# Designing a minibinder for a pyruvate:ferredoxin oxidoreductase beta subunit

The target is the beta subunit, or one domain of it, from the family of pyruvate:ferredoxin and related 2-oxoacid:ferredoxin oxidoreductases.

Target sequence: MTRITELPVEERVLPGNRACAGCGLGIGLRAVAKALEGRAVLTVPASCLTVLGGMYPVTSVQMPWVNCAFPSTAAVATGIAAGLRATGRGEELTVLAMAGDGGTGDIGIQALSGAAERNDDLIYLCYDNEAYMNTGTQRSGSTPVGARTTTTWTGKRENPKDVPRIMEAHRVPYVAVTSAAFPTDVYDKVAKARSMRGLRYLHMHTSCPSGWGFDPALSVRLGKAAVECGIVILYEVEHGAFRLTGRSAALAKAGGALKPVDEYLAAQSRFRGLDAQAKAAIQAWVDERWTEALERHARGK

Starting binder: MLKFGEPLSEEQLQRAREVAKRKGLKLKEHQNGDMLYFYIEYEDIDEVEFIIERDRDTGEYFISSDPDESLVKFINGEE

A model of the two together, with the target as the first chain:
């Protein structure tokens, strides 16, 4: 486990990026860039990451990247990976597809599933901020049940898509769930993915102050609270072997007790007005997922 | 007065760097490029409590996240 003091010093995400203050994407992206050591080509659809990266010549991300049509991130990455292999440069550069939750689990799922089926040699990282934040905070497949967005003004009715489990069903070599609130966890999982071949899927939970309705100064604490209450479970699946990681592994080792979801929900205006029954339903959903994760951790699968 | 998005005074920055001894939190400080991490070491993982960012263009420091009201008061010199 990499410590804070062990992170590489070189910055490849420059000041002046267009991310909002306190945005988890900026924190997470710095850790991603450190793990890639600048030896990557990124594919990026229209997204919060496109806004963060900016426009030439004011780009804040110091790595080659290709802007893509919204559904095509994985397909473009597939083509780049094939081109690098054909030209003998496949070991020189990592291909990284980065997309938000809508660009991953919704419109982008076809291309991602195809890349997973073929076991294309690329890393796909979803930065999941739980809505289409760049276009007005519309619900996505990752939006939590009960959350208010511009298209779910009374709260989303469905639980989130489980894209990491969909990728496991494809039997890809590596699946990981991480959080921008734990930058060393992001670093470790990207670095591990970089050391592997085939399709590697990473799901990075990313708080969004404006979209979730909280004080930007709470971004890290809220991301940590999501893990402590079980809304986010930190884990990896390596060649079919499941294990809890980081804070989630520590919670399991300490007996598996989670904090109630109430404090996490109350901190965000998108959950304002939930009644006790709705909160209990959310808690039950979290408890079910956590129980399953503990069982998988115990059996290694 | 510490407000999100406003630069820290030199006094506020100094107080933020002294926060590790406050209330026995055992916070450690580490500067990595433009990021000043304040964190707690656990057996399995380091956990960040707050981050101060340095703007390379202006040299000014900003709180990236700081949710604890008592820490805000301390940094402002109110404790």
């Amino acid at each position: 486990m990499t410590r804070i003091t062990e992170l590489p010093v070189e910055e490849r995400v420059l000041p002046g990026n267009r991310a909002c203050a306190g945005c988890g994407l900026g924190i997470g992206l710095r850790a991603v860039a450190k793990a890639l050591e600048g030896r990557a080509v990124l594919t990026v659809p229209a997204s919060c990451l496109t806004v963060l990266g900016g426009m030439y010549p004011v780009t804040s991300v110091q790595m080659p990247w290709v802007n893509c049509a919204f559904p095509s991130t994985a397909a473009v990455a597939t083509g780049i990976a094939a081109g690098l292999r054909a030209t003998g440069r496949g070991e020189e550069l990592t291909v990284l597809a980065m997309a938000g939750d809508g660009g991953t689990g919704d419109i982008g799922i076809q291309a991602l599933s195809g890349a997973a089926e073929r076991n294309d040699d690329l890393i796909y990282l979803c930065y999941d901020n739980e809505a289409y934040m760049n276009t007005g905070t519309q619900r996505s497949g990752s939006t939590p049940v009960g959350a208010r967005t511009t298209t779910t003004w009374t709260g989303k009715r469905e639980n989130p898509k489980d894209v990491p489990r969909i990728m496991e069903a494809h039997r890809v070599p590596y699946v990981a769930v991480t959080s921008a609130a734990f930058p060393t966890d992001v670093y470790d999982k990207v670095a591990k993915a970089r050391s592997m071949r085939g399709l590697r899927y990473l799901h990075m939970h990313t708080s969004c102050p404006s979209g979730w309705g909280f004080d930007p100064a709470l971004s890290v604490r809220l991301g940590k609270a999501a893990v402590e209450c079980g809304i986010v479970i930190l884990y990896e699946v390596e060649h079919g072997a499941f294990r809890l990681t980081g804070r989630s592994a520590a919670l399991a080792k300490a007996g598996g007790a989670l904090k109630p979801v109430d404090e996490y929900l109350a901190a965000q205006s998108r959950f304002r007005g939930l009644d006790a029954q709705a909160k209990a339903a959310i808690q039950a959903w979290v408890d079910e997922r956590w129980t399953e994760a503990l069982e998988r951790h115990a059996r290694g699968k | 007065m510490l407000k999100f998005g406003e630069p820290l005074s030199e006094e506020q920055l100094q107080r933020a760097r002294e926060v590790a001894k406050r209330k026995g939190l055992k916070l450690k400080e580490h500067q990595n490029g433009d990021m000043l991490y304040f964190y707690i070491e656990y057996e399995d993982i380091d956990e960040v409590e707050f981050i101060i960012e340095r703007d390379r263009d202006t040299g000014e420091y900003f709180i990236s996240s700081d949710p604890d009201e008592s820490l805000v008061k301390f940094i402002n010199g109110e404790e």

All structures and binding outcomes here are computed predictions, and none has been measured.

## The binder's third strand and its surroundings

Assume D46G and E53L are introduced into the starting binder, the initial baseline. Is binding predicted to drop? Yes, sharply. Binder Asp46 forms a salt bridge with target Arg3, hydrogen-bonds to the backbone of target Ile4 and packs against both, while binder Glu53 pairs with target Arg30. Neither glycine nor leucine supplies the negative charge those arginines attract. The candidate has no reliable docked position, and either substitution could be responsible.

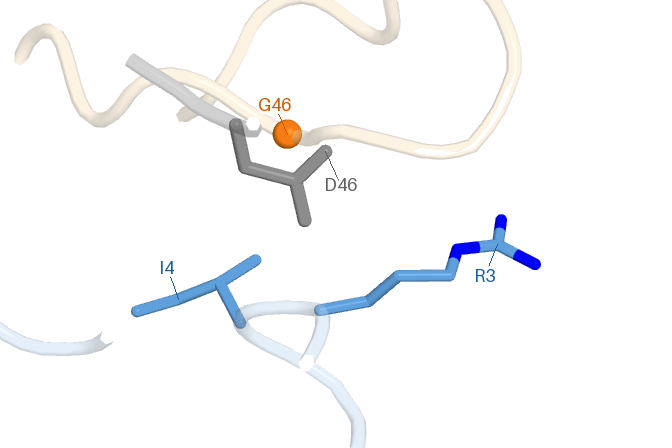
D46G beside target Arg3 and Ile4, with the old side chain in gray, the new residue in orange and the target in blue. In every panel, a dashed line is a polar contact in that particular model; the text follows the consensus of the predictions, so the two can differ.

How is binding affected by G33I and R56Q? Very negatively, the prediction says. Binder Gly33 only grazes target Val9, and binder Arg56 only grazes target Glu11, Leu14 and Pro15, so the contacts hardly explain why the candidate cannot be placed with confidence. One possibility is that the loop needs a backbone shape that glycine allows and isoleucine resists.

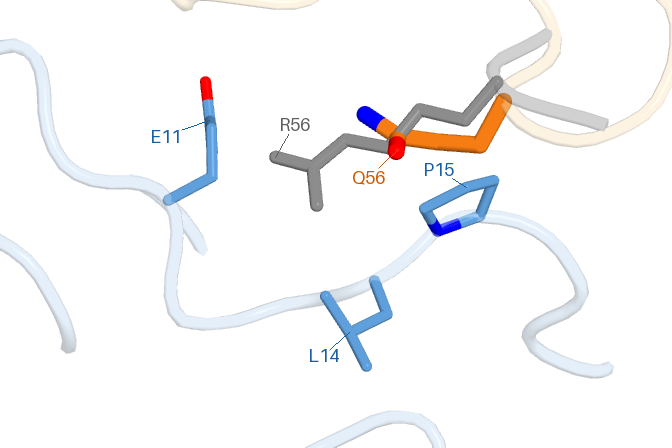
R56Q, laid onto the earlier design's pose, near target Glu11, Leu14 and Pro15.

Does the binder hold the target better with L71Q? No, predicted binding is about the same. Position 71, in the binder's second helix, makes no lasting target contact as either leucine or glutamine, which may be why the polarity change matters little. Binder Pro67 gains a backbone hydrogen bond to target Arg221, but the baseline stays as it is.

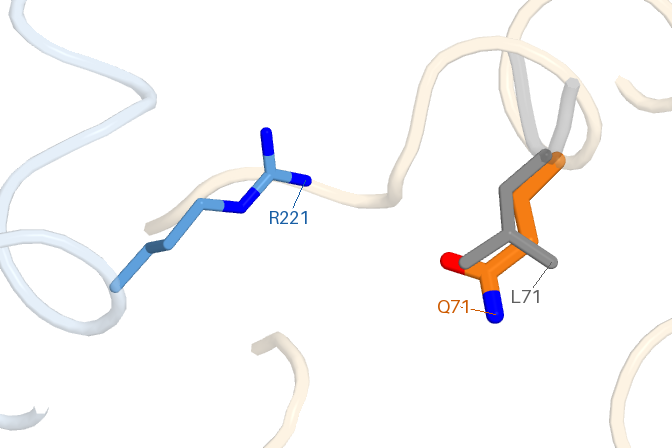
L71Q, shown with target Arg221.

How would you describe the impact of N32E and V48P? Negative, most likely: predicted binding falls. Binder Asn32 hydrogen-bonds to target Lys34 and to the backbone of target Leu7 and Pro8, and a charged glutamate cannot donate hydrogen bonds as its amide does. Binder Val48 rests on target Pro183 and makes a backbone hydrogen bond to target Lys224, from a strand that proline could distort. With no dependable pose, both explanations remain guesses.

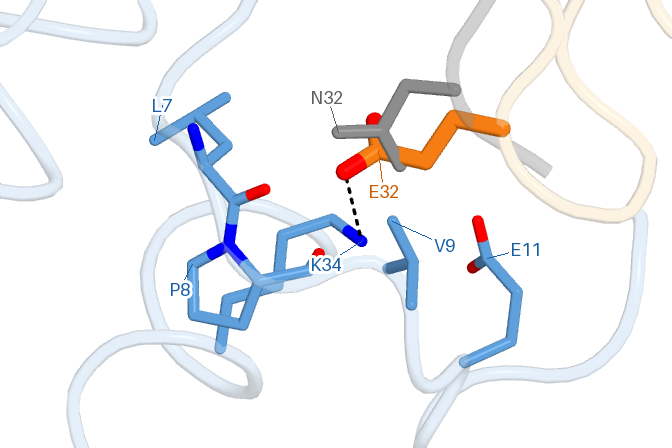
N32E among target Leu7, Pro8, Val9, Glu11 and Lys34.

Assume D46I is introduced alone. Is binding predicted to drop? Yes, steeply, and no convincing complex forms. Isoleucine generally suits a strand and offers packing surface, but it can reproduce neither the salt bridge to target Arg3 nor the hydrogen bond to target Ile4. This suggests that binder Asp46 matters for its carboxylate, and that its loss could also account for the earlier glycine result.

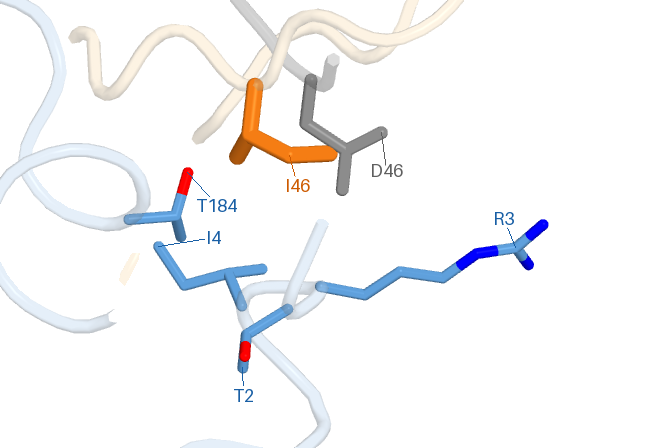
D46I beside target Thr2, Arg3, Ile4 and Thr184.

## The binder's sheet and the target's N-terminal stretch

How is binding affected by K28F and D66Q? Positively, by prediction, and this candidate becomes the baseline. Binder position 28 has no persistent target contact before or after. In a binder loop, Asp66 has a backbone hydrogen bond to target Ala217, whereas the longer, neutral Gln66 packs against that alanine. Binder Tyr42 and Glu47 gain packing on target Arg247, and Glu47 is no longer close to the like charge of target Glu228. These shifts may help, but neither substitution can be credited alone.

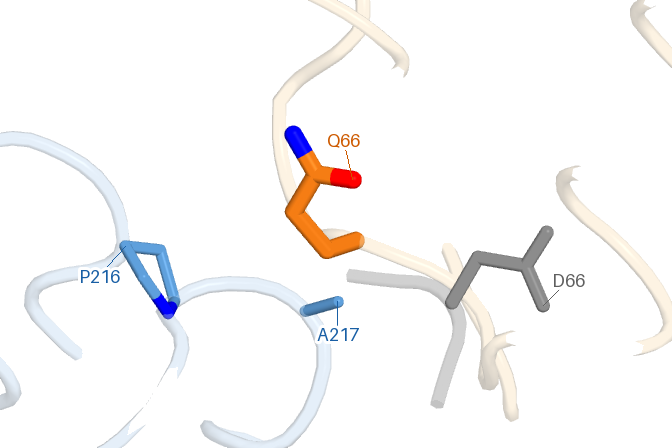
D66Q next to target Pro216 and Ala217.

Does the binder hold the target better with H30F, I40K and I45Y? Yes, it is predicted to, and all three join the baseline. On the first strand, binder His30 touches target Ile4 and Thr5, while Phe30 reaches Ile4, Leu7, Pro8, Val9, Glu11 and Lys34, a largely nonpolar patch that should suit a phenyl ring. On the third strand, binder Tyr45 extends the isoleucine's contact with target Gly246 to Arg247 and Ala250. Binder position 40 stays out of contact.

The pose also shifts: binder Phe28 now lies against target Ile4, Thr5 and Val9, while binder Asn32 gives up its contacts with target Leu7, Pro8 and Val9. Broader aromatic packing is a plausible source of the joint gain.

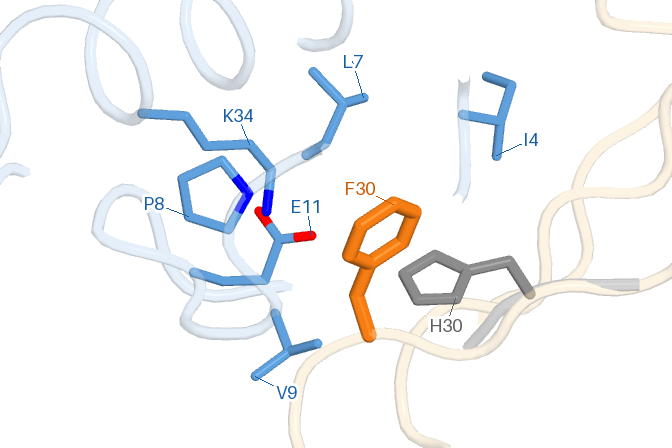
H30F, with the old binder laid onto the new pose, among target Ile4, Leu7, Pro8, Val9, Glu11 and Lys34.

How would you describe the impact of V48A, S65G and D68N? Strongly negative, most likely, and the prediction finds no trustworthy pose. Alanine offers less surface than binder Val48 for covering target Pro183. Binder Ser65 only brushes target Ala217 and Val220, though glycine could loosen its strand, and neutralizing binder Asp68 removes a charge near target Arg221. Their separate effects are unknown.

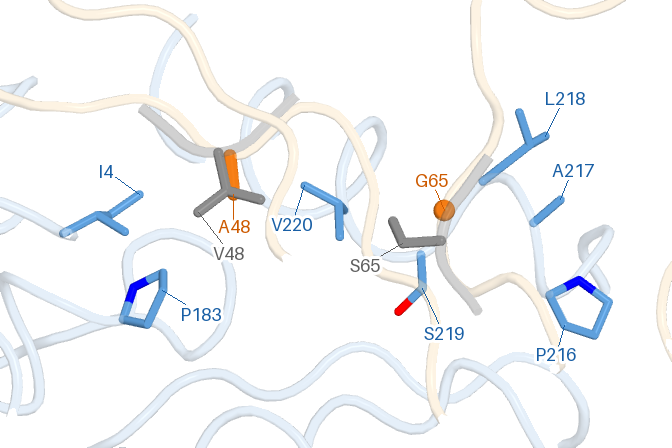
V48A and S65G with target Ile4, Pro183 and the stretch from Pro216 to Val220.

Assume F28K, F30H and D44E are introduced. Is binding predicted to drop? Yes, it is. Binder Lys28 keeps target Ile4 and Thr5 but loses Val9. Binder His30 gains hydrogen bonds to target Lys34 and the Pro8 backbone, yet packs only against Leu7 and Val9. Binder Glu44 preserves the aspartate's salt bridge to target Lys253. The new polar bonds apparently fail to make up for the lost phenylalanine packing.

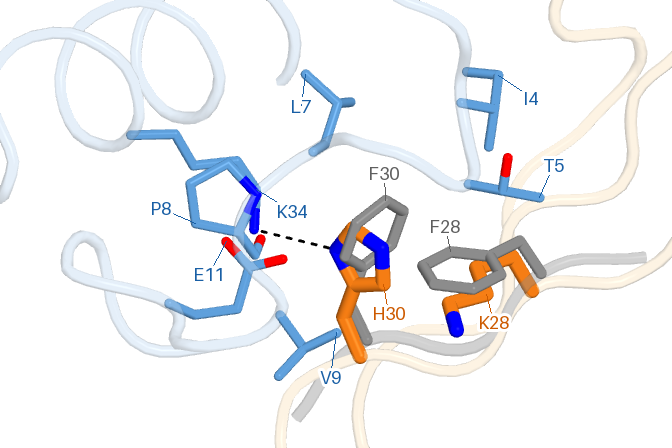
F30H and F28K facing target Ile4, Thr5, Leu7, Pro8, Val9, Glu11 and Lys34.

How is binding affected by Q31I and M35Y? Negatively, and the predicted loss is large. Binder Gln31 hydrogen-bonds to the backbone of target Val9 and Glu11, whereas Ile31 merely packs against the acidic Glu10 and Glu11. Binder Tyr35 retains the methionine's contacts with target Glu11, Pro15 and Arg30. The lost hydrogen bonds are the most visible explanation, although the bulkier tyrosine may also contribute.

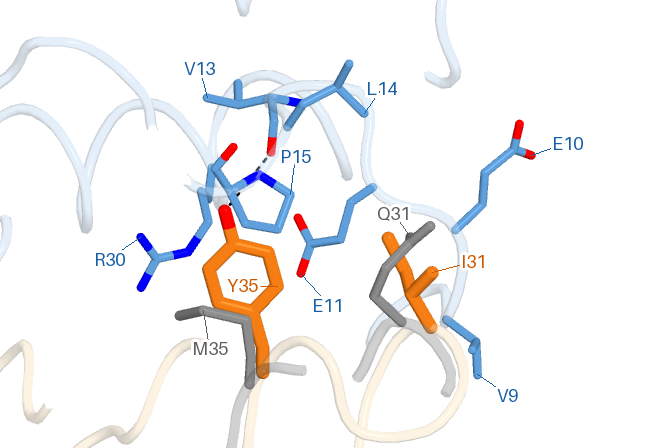
M35Y and Q31I near target Val9, Glu10, Glu11, Val13, Leu14, Pro15 and Arg30.

Does the binder hold the target better with D34M, V48E and P67E? No, predicted binding is far worse, and the docking becomes uncertain. In the baseline, binder Asp34 touches target Pro15, and binder Pro67 makes a backbone hydrogen bond to target Arg221. Glutamate at binder position 48 would put a charge where valine meets the nonpolar ring of target Pro183. Proline, alanine and glutamate there all accompany losses, but always alongside other substitutions.

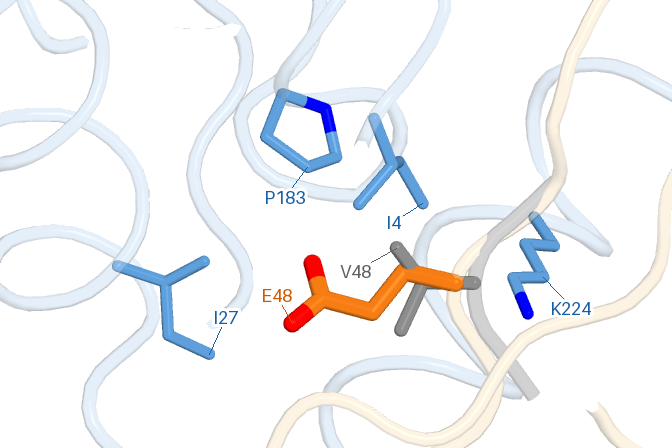
V48E with target Ile4, Ile27, Pro183 and Lys224.

How would you describe the impact of F28K and S64L? Negligible, most likely: predicted binding stays level and the baseline is unchanged. Binder Lys28 again keeps target Ile4 and Thr5, probably through the hydrocarbon part of its side chain. Binder Leu64 loses the serine's backbone hydrogen bond to target Gly22 and only skims Gly22 and Pro216. Unless the two effects cancel, position 28 tolerates lysine, which makes F30H the likelier cause of the drop seen with F28K, F30H and D44E.

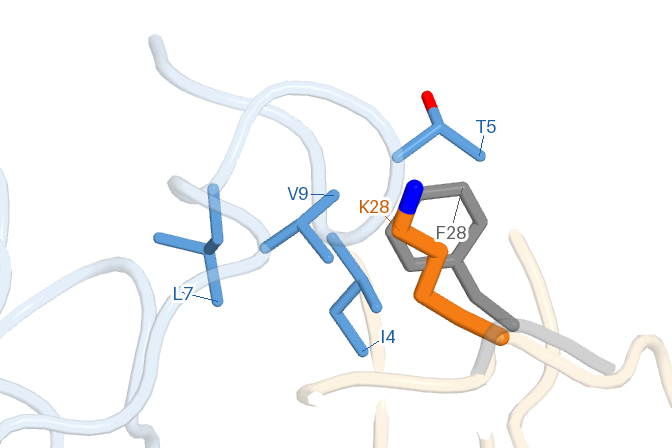
F28K beside target Ile4, Thr5, Leu7 and Val9.

## The binder's second and third strands and the loop between them

Assume D44L is introduced. Is binding predicted to drop? No, it is predicted to rise, and leucine enters the baseline. Binder Asp44 pairs with target Lys253, whereas Leu44 settles against Ala249 and Ala250 on a target helix. Binder Tyr45 also gains contact with target Phe182. An exposed salt bridge competes with water, so covering two alanines with a nonpolar side chain is plausibly worth more.

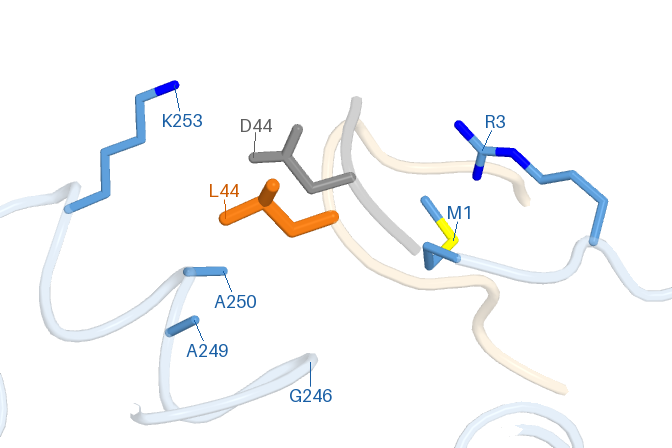
D44L with target Met1, Arg3, Gly246, Ala249, Ala250 and Lys253.

How is binding affected by L44A and E53R? Negatively, according to the prediction. Binder Ala44 loses both target alanines and only grazes Met1 and Arg3, suggesting that this position needs reach as well as nonpolar character. Binder Arg53 loses the hydrogen bond that Glu53 now makes to the backbone of target Gly16. The salt bridges from binder Glu43 to target Lys253 and binder Asp55 to target Arg18 also disappear. Either substitution may contribute.

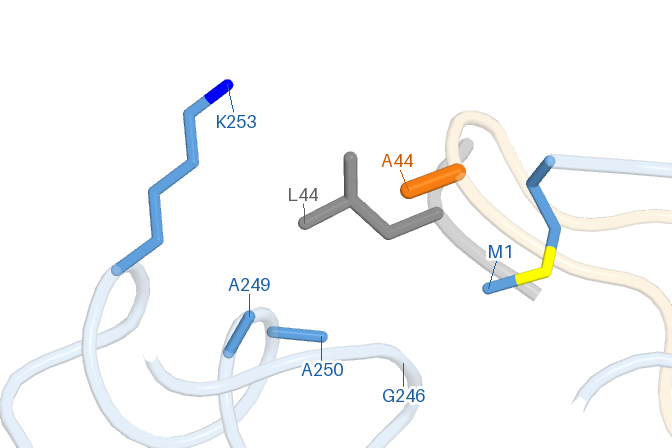
L44A with target Met1, Gly246, Ala249, Ala250 and Lys253.

Does the binder hold the target better with K21E and Y39F? Yes, it is predicted to, and both are carried into the baseline. Binder position 21, in the first helix, has no stable target contact with either charge. Binder Tyr39 packs against target Ile4, and Phe39 adds Thr5. Dropping the hydroxyl may let the ring sit more comfortably, but the contact change is small and the charge reversal could matter too.

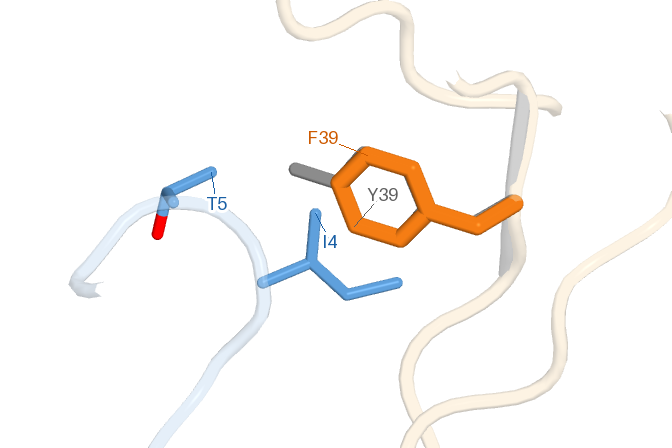
Y39F against target Ile4 and Thr5.

How would you describe the impact of Y45L? Negative, most likely, with a large predicted loss. Binder Tyr45 spans target Phe182, Gly246, Arg247 and Ala250 and hydrogen-bonds to Arg247. Leucine keeps Phe182 and Arg247 and gains a backbone hydrogen bond to target Arg3, but loses Gly246, Ala250 and the bond to Arg247. Neighboring binder Leu44 also loses target Ala249. Since isoleucine covers less here too, the site seems to favor tyrosine's broad ring and polar tip.

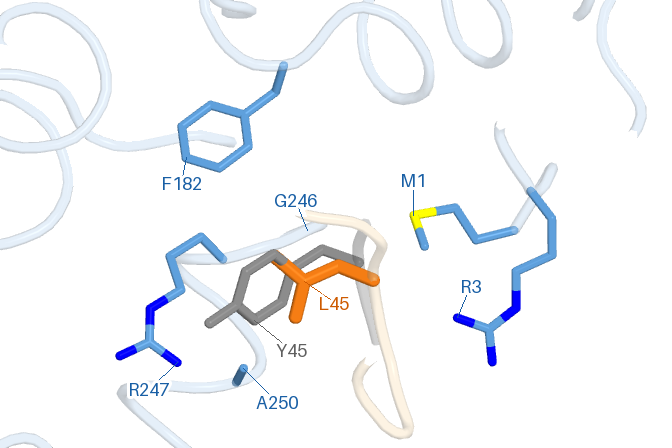
Y45L with target Met1, Arg3, Phe182, Gly246, Arg247 and Ala250.

Assume Y37I, E49Q and P67H are introduced. Is binding predicted to drop? Yes, sharply, though the direct contacts explain little. Binder position 37 still packs against target Ile4, and position 49 remains at the fringe of target Lys224. Binder His67 packs against target Arg221 in place of the proline's backbone hydrogen bond. Binder Phe30 loses target Ile4, hinting at a wider disturbance that cannot be assigned to one substitution.

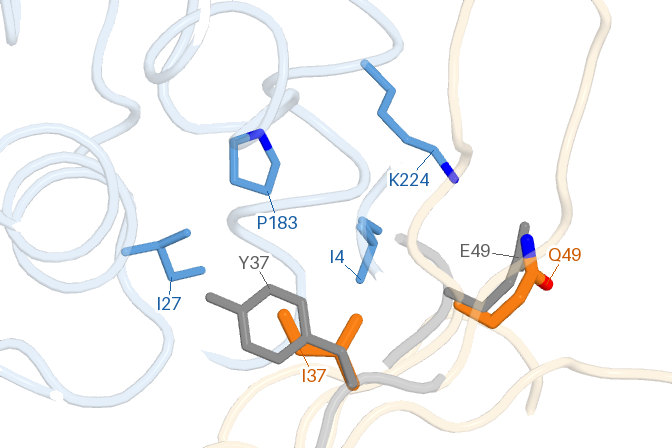
Y37I and E49Q with target Ile4, Ile27, Pro183 and Lys224.

## The interface as a whole

The best design carries K21E, K28F, H30F, Y39F, I40K, D44L, I45Y and D66Q. It has a confidently modelled interface and is predicted to bind far better than the starting binder.

Final binder: MLKFGEPLSEEQLQRAREVAERKGLKLFEFQNGDMLYFFKEYELYDEVEFIIERDRDTGEYFISSQPDESLVKFINGEE

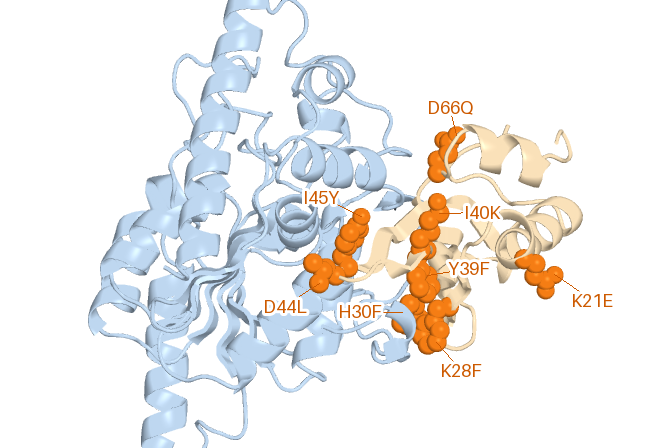
The final complex, with the target in pale blue, the binder in pale orange and side chains that differ from the start as orange spheres.

The clearest preferences in the predictions come from single substitutions at three adjacent binder positions. They favor leucine at 44 against target Ala249 and Ala250, tyrosine at 45 across target Phe182, Gly246, Arg247 and Ala250, and aspartate at 46 for target Arg3 and the Ile4 backbone.

Evidence from combined substitutions is less certain. It favors aromatic binder residues around target Ile4 and the stretch that follows, notably Phe30 with Tyr37 and Phe39, while position 28 appears more forgiving. It also supports keeping binder Gln31 along the target backbone at Val9 and Glu11, and binder Val48 against target Pro183.

The predictions argue against stripping the charge from binder position 46 or shrinking position 45 to leucine, and more tentatively against alanine at 44 or proline, alanine or glutamate at 48. Overall, they favor side chains large enough to cover the target's nonpolar patches, with the Asp46 salt bridge and the hydrogen bonds of Gln31 and Tyr45 left intact.